# Fitting a Minibinder to a HicB Family Protein

How does a small helical protein grip a surface that mixes acidic side chains with nonpolar patches? Covering nonpolar atoms is generally favorable, but burying a charge without a partner is costly. A site on a HicB family protein from Gammaproteobacteria poses this problem for a 63-residue minibinder. All structures and binding effects here are model predictions, not experimental findings.

Target sequence: MLQRYPVDLTLAEDGTIVAQAVDLPEALTFGDTEAEALATVRDALHVALTGYLEDRRDIPAPSRPKRGQQSIALDPTTALKLGIYRGMREHGITQAALAEQLAIDARQVRRILDLDHNTRLDHLEAALAVVGKRLVIDLVDRVA

Starting binder: SEAERRFRRVLRRFWKAVGRLIEGLPGVEEPALRALKALLAMDVEEAEEFMDEFEEEVERALQ

Predicted starting complex, target first:
Amino acid sequence: MLQRYPVDLTLAEDGTIVAQAVDLPEALTFGDTEAEALATVRDALHVALTGYLEDRRDIPAPSRPKRGQQSIALDPTTALKLGIYRGMREHGITQAALAEQLAIDARQVRRILDLDHNTRLDHLEAALAVVGKRLVIDLVDRVA
Amino acid sequence: SEAERRFRRVLRRFWKAVGRLIEGLPGVEEPALRALKALLAMDVEEAEEFMDEFEEEVERALQ
């Protein structure tokens, strides 16, 4: 299940909508509409999460949304990379061990864990398998 | 474009610095929003200079 992070939306005095992620409060931005504010805070959340990976910190778990809060989903590639990162921390798997098990070099591991790098799905699946995870994809009809 | 990539890097620096401020000091959200609004009105060269100064100010505020 892809993770969803709750966000607060507040109408500011100047008419803009302020958005802030509950669990990563530095993901703070604004937009002229609710949709714009949500899109912009999704970008801010992505950047904030990159900082956690760079600093080798535990990623804050999403809080339960309160009544009136919106939530945002991470894009699938970001969510898979976070799953690999969390799995490595849960199982004590170092980047060197991941490189060894995948038969790739350290640069390639850094790319897998770089939220801004386009990583092929098969490489993401291989890394997930090392941390004991299997990718399952489900497609649902759009609500029209 | 190169200007868009440079500006995204500026925003990356900004939100990282805001994270340090929020962890270290109370009540920084409104000043951070004001700084963000000013930053978004700048061209990329101005924004990069602003961030150099902003990061230094954050370092001083947290020492």
């Amino acid at each position: 299940m892809l993770q969803r992070y709750p966000v607060d939306l507040t109408l500011a005095e100047d008419g803009t909508i302020v958005a802030q992620a509950v669990d990563l409060p530095e993901a703070l931005t604004f937009g002229d509409t609710e949709a714009e504010a949500l899109a912009t805070v999704r970008d801010a959340l992505h950047v904030a999460l990159t900082g956690y990976l760079e600093d080798r910190r535990d990623i804050p778990a999403p809080s339960r949304p309160k009544r009136g809060q919106q939530s945002i989903a991470l894009d699938p590639t970001t969510a898979l990379k976070l799953g690999i990162y969390r799995g490595m921390r849960e199982h004590g798997i170092t980047q060197a061990a991941l490189a060894e098990q995948l038969a790739i070099d350290a640069r390639q591991v850094r790319r897998i864990l770089d939220l801004d790098h386009n990583t092929r799905l098969d490489h993401l699946e291989a890394a997930l398998a090392v941390v004991g995870k299997r990718l399952v994809i489900d497609l649902v009809d759009r609500v029209a | 474009s190169e200007a868009e990539r440079r500006f995204r890097r500026v925003l990356r620096r900004f939100w990282k610095a805001v994270g340090r401020l929020i962890e270290g000091l109370p009540g920084v959200e409104e000043p951070a929003l004001r700084a963000l609004k000013a930053l978004l009105a700048m061209d990329v060269e101005e924004a990069e200079e602003f961030m150099d100064e902003f990061e230094e100010e954050v370092e001083r505020a947290l020492q």

Each trial mutates the template, the best design so far, and is judged against it.

## Trial 1: Trp15Arg

Problem: Assume Trp15Arg is introduced in the binder's first helix. Is binding predicted to drop?

Solution: No, it is predicted to rise. Like tryptophan, arginine lies against target Ala44 and Val47 and hydrogen-bonds to the Leu28 backbone. It also contacts target Glu26 and bonds to its backbone, which may explain the gain. This variant becomes the template.

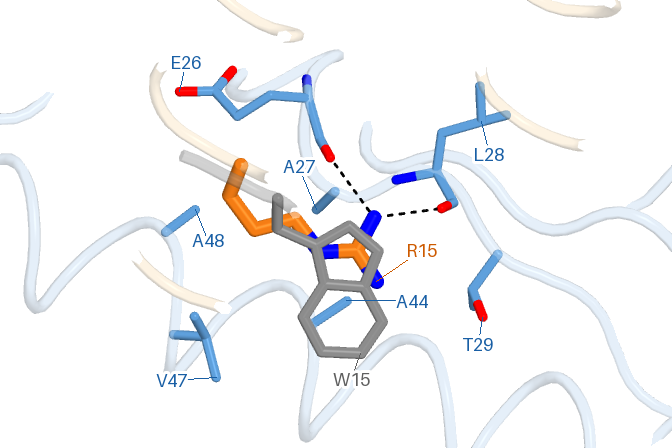
Trp15Arg near target Glu26, Leu28, Ala44 and Val47, with the old side chain gray, the new one orange and target residues blue. Throughout, dashed lines are the polar contacts of just the one model drawn; the text follows the consensus of the predictions, so the two can differ.

## Trial 2: Arg15Tyr/Glu49Arg

Problem: Your budget covers only variants predicted to improve binding. Does Arg15Tyr/Glu49Arg qualify?

Solution: It qualifies; predicted binding goes up. Tyr15 gives up arginine's backbone hydrogen bonds in this model but adds target Ala27 to its contacts with Glu26, Ala44 and Val47. Position 49, in the binder's third helix, makes no lasting target contact with either side chain. Ring packing may help, but neither mutation is tested alone. Both enter the template.

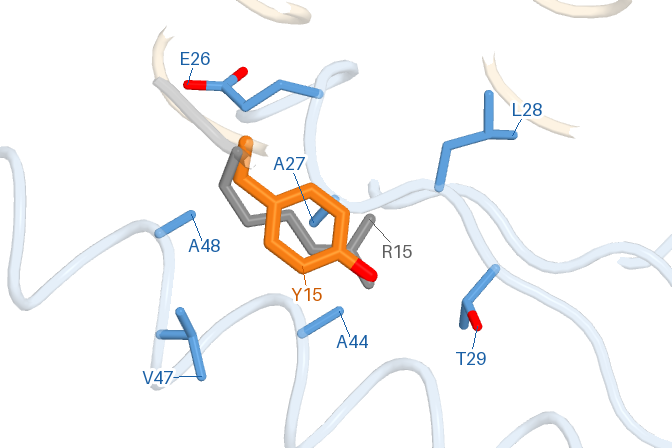
Arg15Tyr beside target Glu26, Ala27, Ala44 and Val47.

## Trial 3: Leu36Ile

Problem: Does Leu36Ile, in the binder's second helix, cost any predicted binding?

Solution: No cost; modelled binding roughly holds. Leucine rests on target Thr29 and Phe30, while isoleucine only grazes Leu28 and Thr29. Keeping a similarly sized hydrocarbon may be enough. The template retains Leu36.

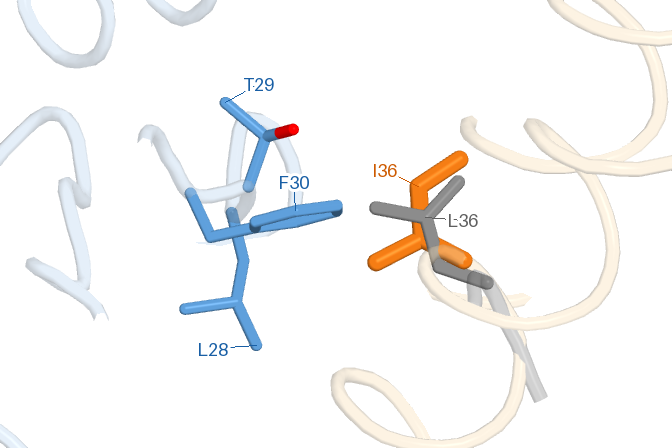
Leu36Ile beside target Leu28, Thr29 and Phe30.

## Trial 4: Ala32Tyr/Leu36Asn

Problem: Suppose the second helix carries Ala32Tyr/Leu36Asn. Is binding expected to fall?

Solution: Yes, it is predicted to fall sharply. In the template, Ala32 brushes target Leu28, and Leu36 covers Thr29 and Phe30. The variant cannot be placed reliably, so crowding by tyrosine and lost nonpolar packing are only possible explanations.

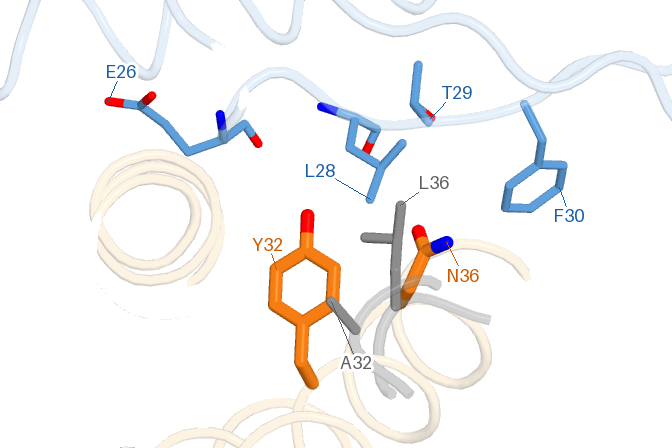
Ala32Tyr/Leu36Asn laid onto the template's pose, near target Leu28, Thr29 and Phe30.

## Trial 5: Tyr15Asp/Gly19His

Problem: Only predicted gains earn a place. Does Tyr15Asp/Gly19His, in the first helix, earn one?

Solution: It does not; computed binding drops steeply, and the binder's placement becomes uncertain. Aspartate replaces a well-packed ring with a negative charge near target Glu26, while histidine adds bulk where Gly19 skims that same residue. Either could be responsible.

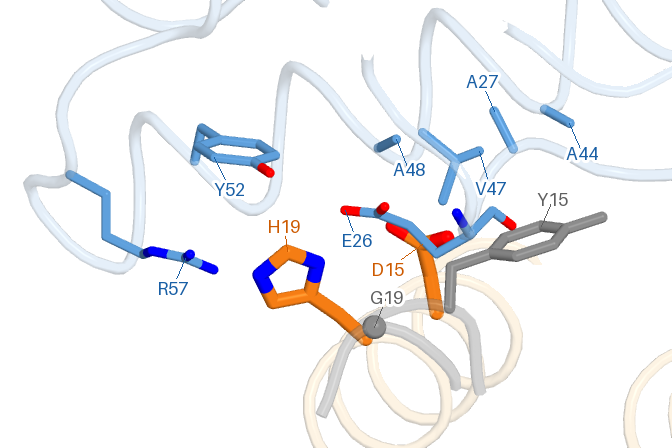
Tyr15Asp/Gly19His with target Glu26, Ala27, Ala44 and Val47.

## Trial 6: Leu36Gln

Problem: Is there a predicted binding penalty for Leu36Gln?

Solution: Yes, a large loss is predicted. Glutamine only brushes target Thr29, Phe30 and Thr40, and binder Lys37 loses its salt bridge to target Asp14. Since isoleucine is tolerated despite light contact, the polar amide seems to be what suits this strand surface poorly.

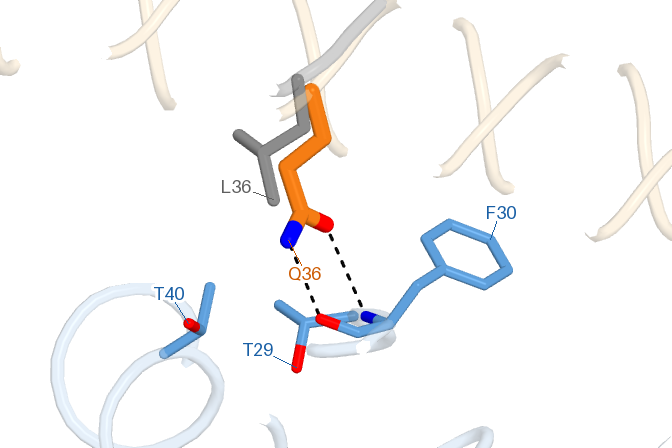
Leu36Gln near target Thr29, Phe30 and Thr40, with the old binder laid onto the new pose.

## Trial 7: Ile22Leu

Problem: Assume Ile22Leu is made in the first helix. Is binding predicted to drop?

Solution: No, it is predicted to stay about level. Both isomers sit against target Pro25, and leucine also reaches Glu26 without evident benefit. The template keeps Ile22.

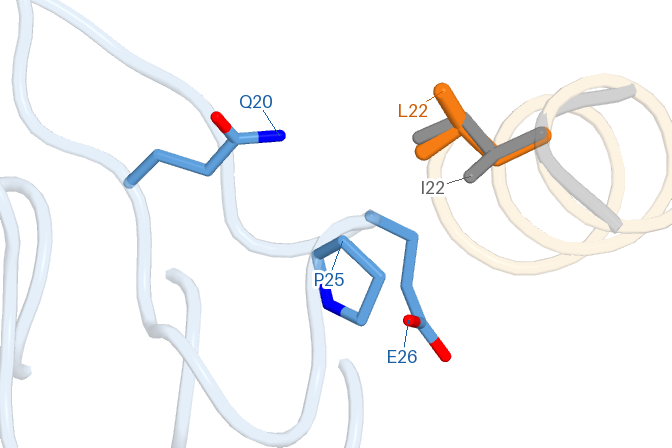
Ile22Leu beside target Gln20, Pro25 and Glu26.

## Trial 8: Leu33Phe/Leu36Asn

Problem: You can fund only variants expected to bind better. Is Leu33Phe/Leu36Asn one of them?

Solution: It is not; predicted binding is far weaker, with no dependable arrangement of the complex. The two second-helix leucines together cover target Val18, Leu28, Thr29 and Phe30. The Leu36Gln result makes the amide at 36 a suspect, though phenylalanine may contribute.

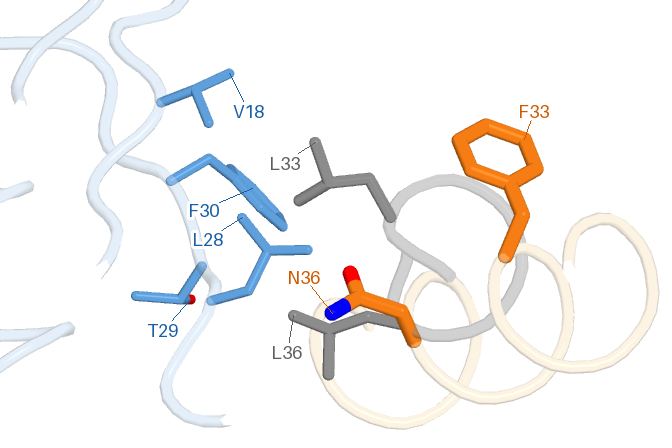
Leu33Phe/Leu36Asn laid onto the template's pose, near target Val18, Leu28, Thr29 and Phe30.

## Trial 9: Arg12Tyr/Lys37Leu

Problem: Does Arg12Tyr/Lys37Leu cost us anything in modelled binding?

Solution: Yes, the predicted loss is severe. In the template, first-helix Arg12 pairs with target Glu54, while second-helix Lys37 pairs with Asp14 and leans on Phe30. Removing both positive charges plausibly hurts on this acidic surface, but the variant's geometry is uncertain and the two effects cannot be separated.

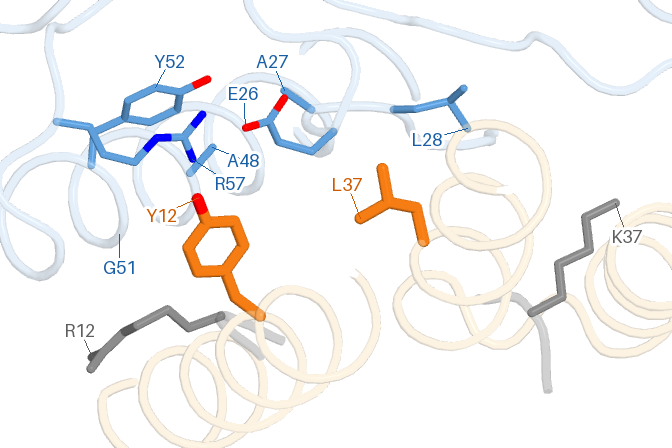
Arg12Tyr/Lys37Leu with target Glu26, Leu28, Gly51 and Tyr52.

## Trial 10: Leu33Tyr

Problem: Imagine introducing Leu33Tyr. Is binding predicted to weaken?

Solution: Yes, it is predicted to weaken. Leucine touches target Val18, Leu28 and Thr29, whereas tyrosine keeps only Val18. Binder Glu29 also loses contact with target Leu28, although Lys37 gains a hydrogen bond to target Thr16. The larger ring apparently fits this patch less well.

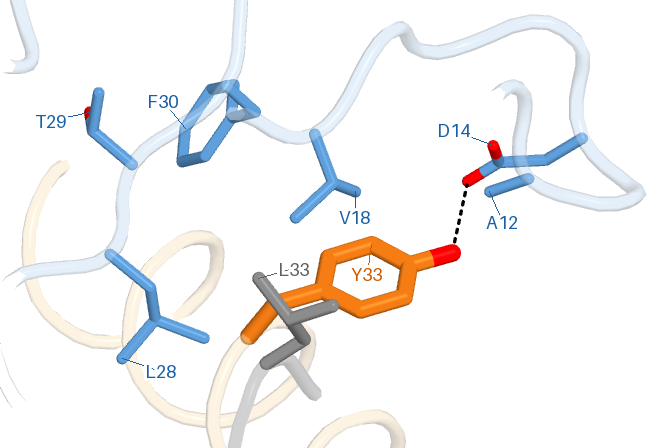
Leu33Tyr among target Val18, Leu28, Thr29 and Phe30.

## Trial 11: Lys16Tyr

Problem: If only predicted improvements make the budget, does Lys16Tyr qualify?

Solution: It does not; expected binding goes far down. Lys16, in the first helix, forms a salt bridge with target Asp55. Tyrosine removes the charge and adds a rigid ring, and no trustworthy pose emerges to show which matters.

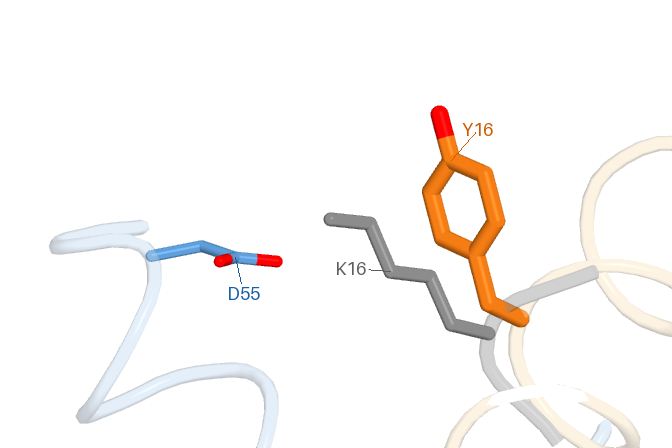
Lys16Tyr with target Asp55.

## Trial 12: Lys16Asn

Problem: Does Lys16Asn sacrifice any predicted binding?

Solution: No, computed binding stays about the same, although asparagine scarcely reaches target Asp55. The salt bridge therefore looks dispensable in this template, which points toward the ring as tyrosine's difficulty. The template keeps Lys16.

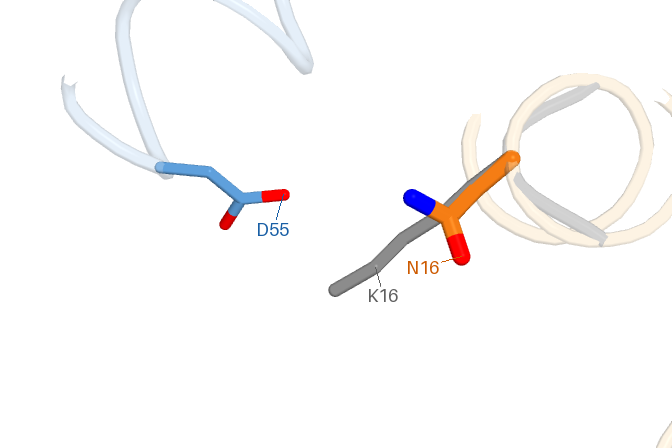
Lys16Asn with target Asp55.

## Trial 13: Lys16Asn/Leu33Tyr

Problem: Assume Lys16Asn/Leu33Tyr is introduced. Is binding predicted to drop?

Solution: Yes, it is predicted to drop greatly. Asn16 has no persistent target partner, and Tyr33 touches target Val18 and Phe30 but leaves Leu28 and Thr29. The pair fares worse than either mutation alone, suggesting that the salt bridge matters more once second-helix packing is disturbed.

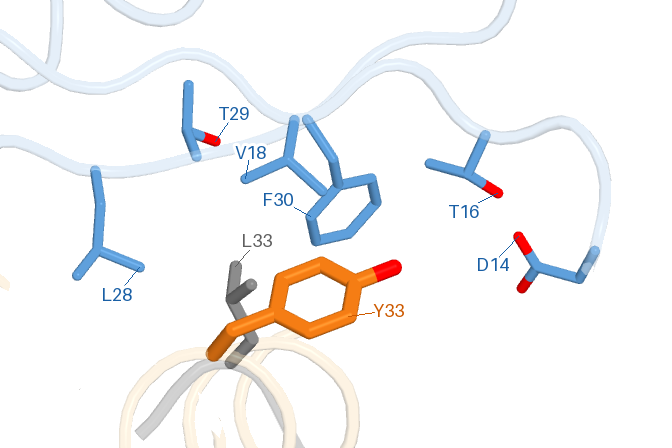
Leu33Tyr from the double mutant, near target Val18, Leu28, Thr29 and Phe30.

## Trial 14: Lys16Phe

Problem: Does Lys16Phe belong in a budget reserved for predicted gains?

Solution: It does not; modelled binding falls heavily, leaving no convincing pose. Phenylalanine cannot form lysine's salt bridge with target Asp55, but neither can the tolerated asparagine. As with tyrosine, aromatic bulk is the likelier problem.

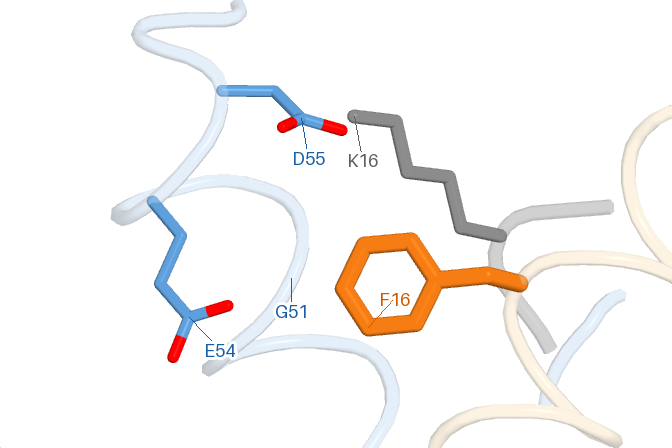
Lys16Phe with target Gly51, Glu54 and Asp55.

## Trial 15: Arg12Trp

Problem: Does Arg12Trp carry a cost in predicted binding?

Solution: Yes, the model predicts a loss. Arginine lies along target Thr50, Gly51 and Glu54 and forms a salt bridge with Glu54. Tryptophan retains only Gly51, apparently giving up both packing and charge pairing with nothing in return.

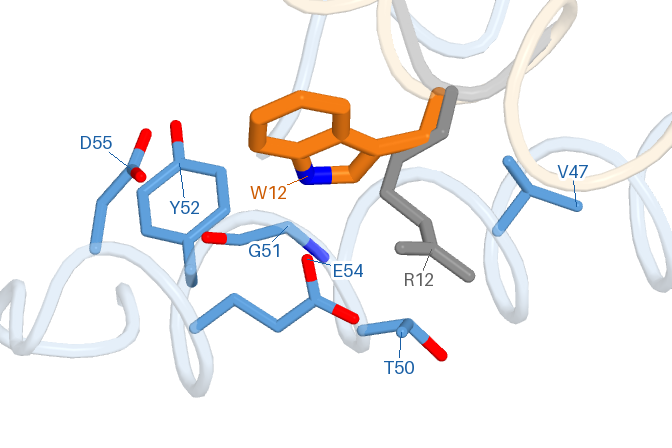
Arg12Trp near target Thr50, Gly51 and Glu54.

## Trial 16: Arg12Val

Problem: Suppose Arg12Val is introduced. Is binding expected to fall?

Solution: No, it is predicted to rise. Valine gives up arginine's salt bridge and settles against target Val47 and Thr50. Binder Arg9 and Lys16 now pair with target Glu54, and Lys16 also contacts Gly51. Unlike tryptophan, the compact side chain seems to fit the target helix while letting its neighbors take over the charge pairing. The mutation enters the template.

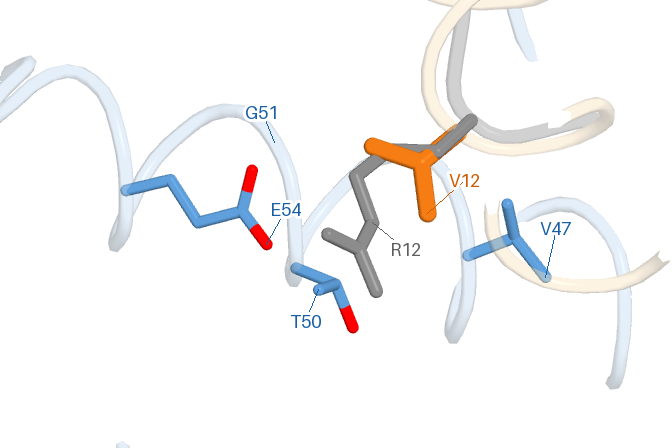
Arg12Val near target Val47, Thr50, Gly51 and Glu54.

## Arg12Val/Trp15Tyr/Glu49Arg

The best design overall carries Arg12Val/Trp15Tyr/Glu49Arg relative to the start. It is predicted to bind far better than the starting binder, with a confidently modelled interface.

Final binder: SEAERRFRRVLVRFYKAVGRLIEGLPGVEEPALRALKALLAMDVEEAERFMDEFEEEVERALQ

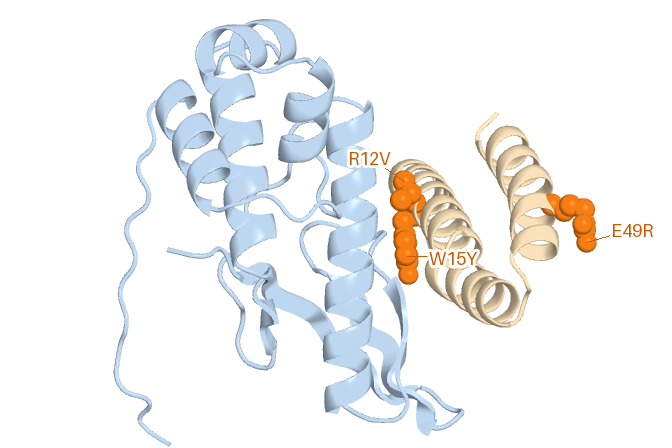
The final complex, with the target pale blue, the binder pale orange and side chains that differ from the start as orange spheres.

## What this target wants

On the binder's first helix, the predictions favor compact, nonpolar Val12 against target Val47 and Thr50. Beside it, Tyr15 fits among target Glu26, Ala27, Ala44, Val47 and Ala48 and, in the final model, hydrogen-bonds to the Leu28 backbone, though its benefit is never separated from that of Arg49. Either isoleucine or leucine serves at position 22.

On the second helix, they favor aliphatic side chains over the target's strands: leucine at 33, and leucine or isoleucine at 36.

Complementary charges surround this packing in the final model. Binder Arg8 pairs with target Asp43 and Asp116, Arg9 with Glu54, Lys16 with Glu54 and Asp55, Lys37 with Asp14, and Glu23 with Arg57, although most of these pairs are not tested individually.

The predictions disfavor tryptophan at 12, aromatic rings at 16, tyrosine at 33 and a polar amide at 36. They tolerate the loss of a salt bridge best when neighboring residues replace it or the packing elsewhere stays intact.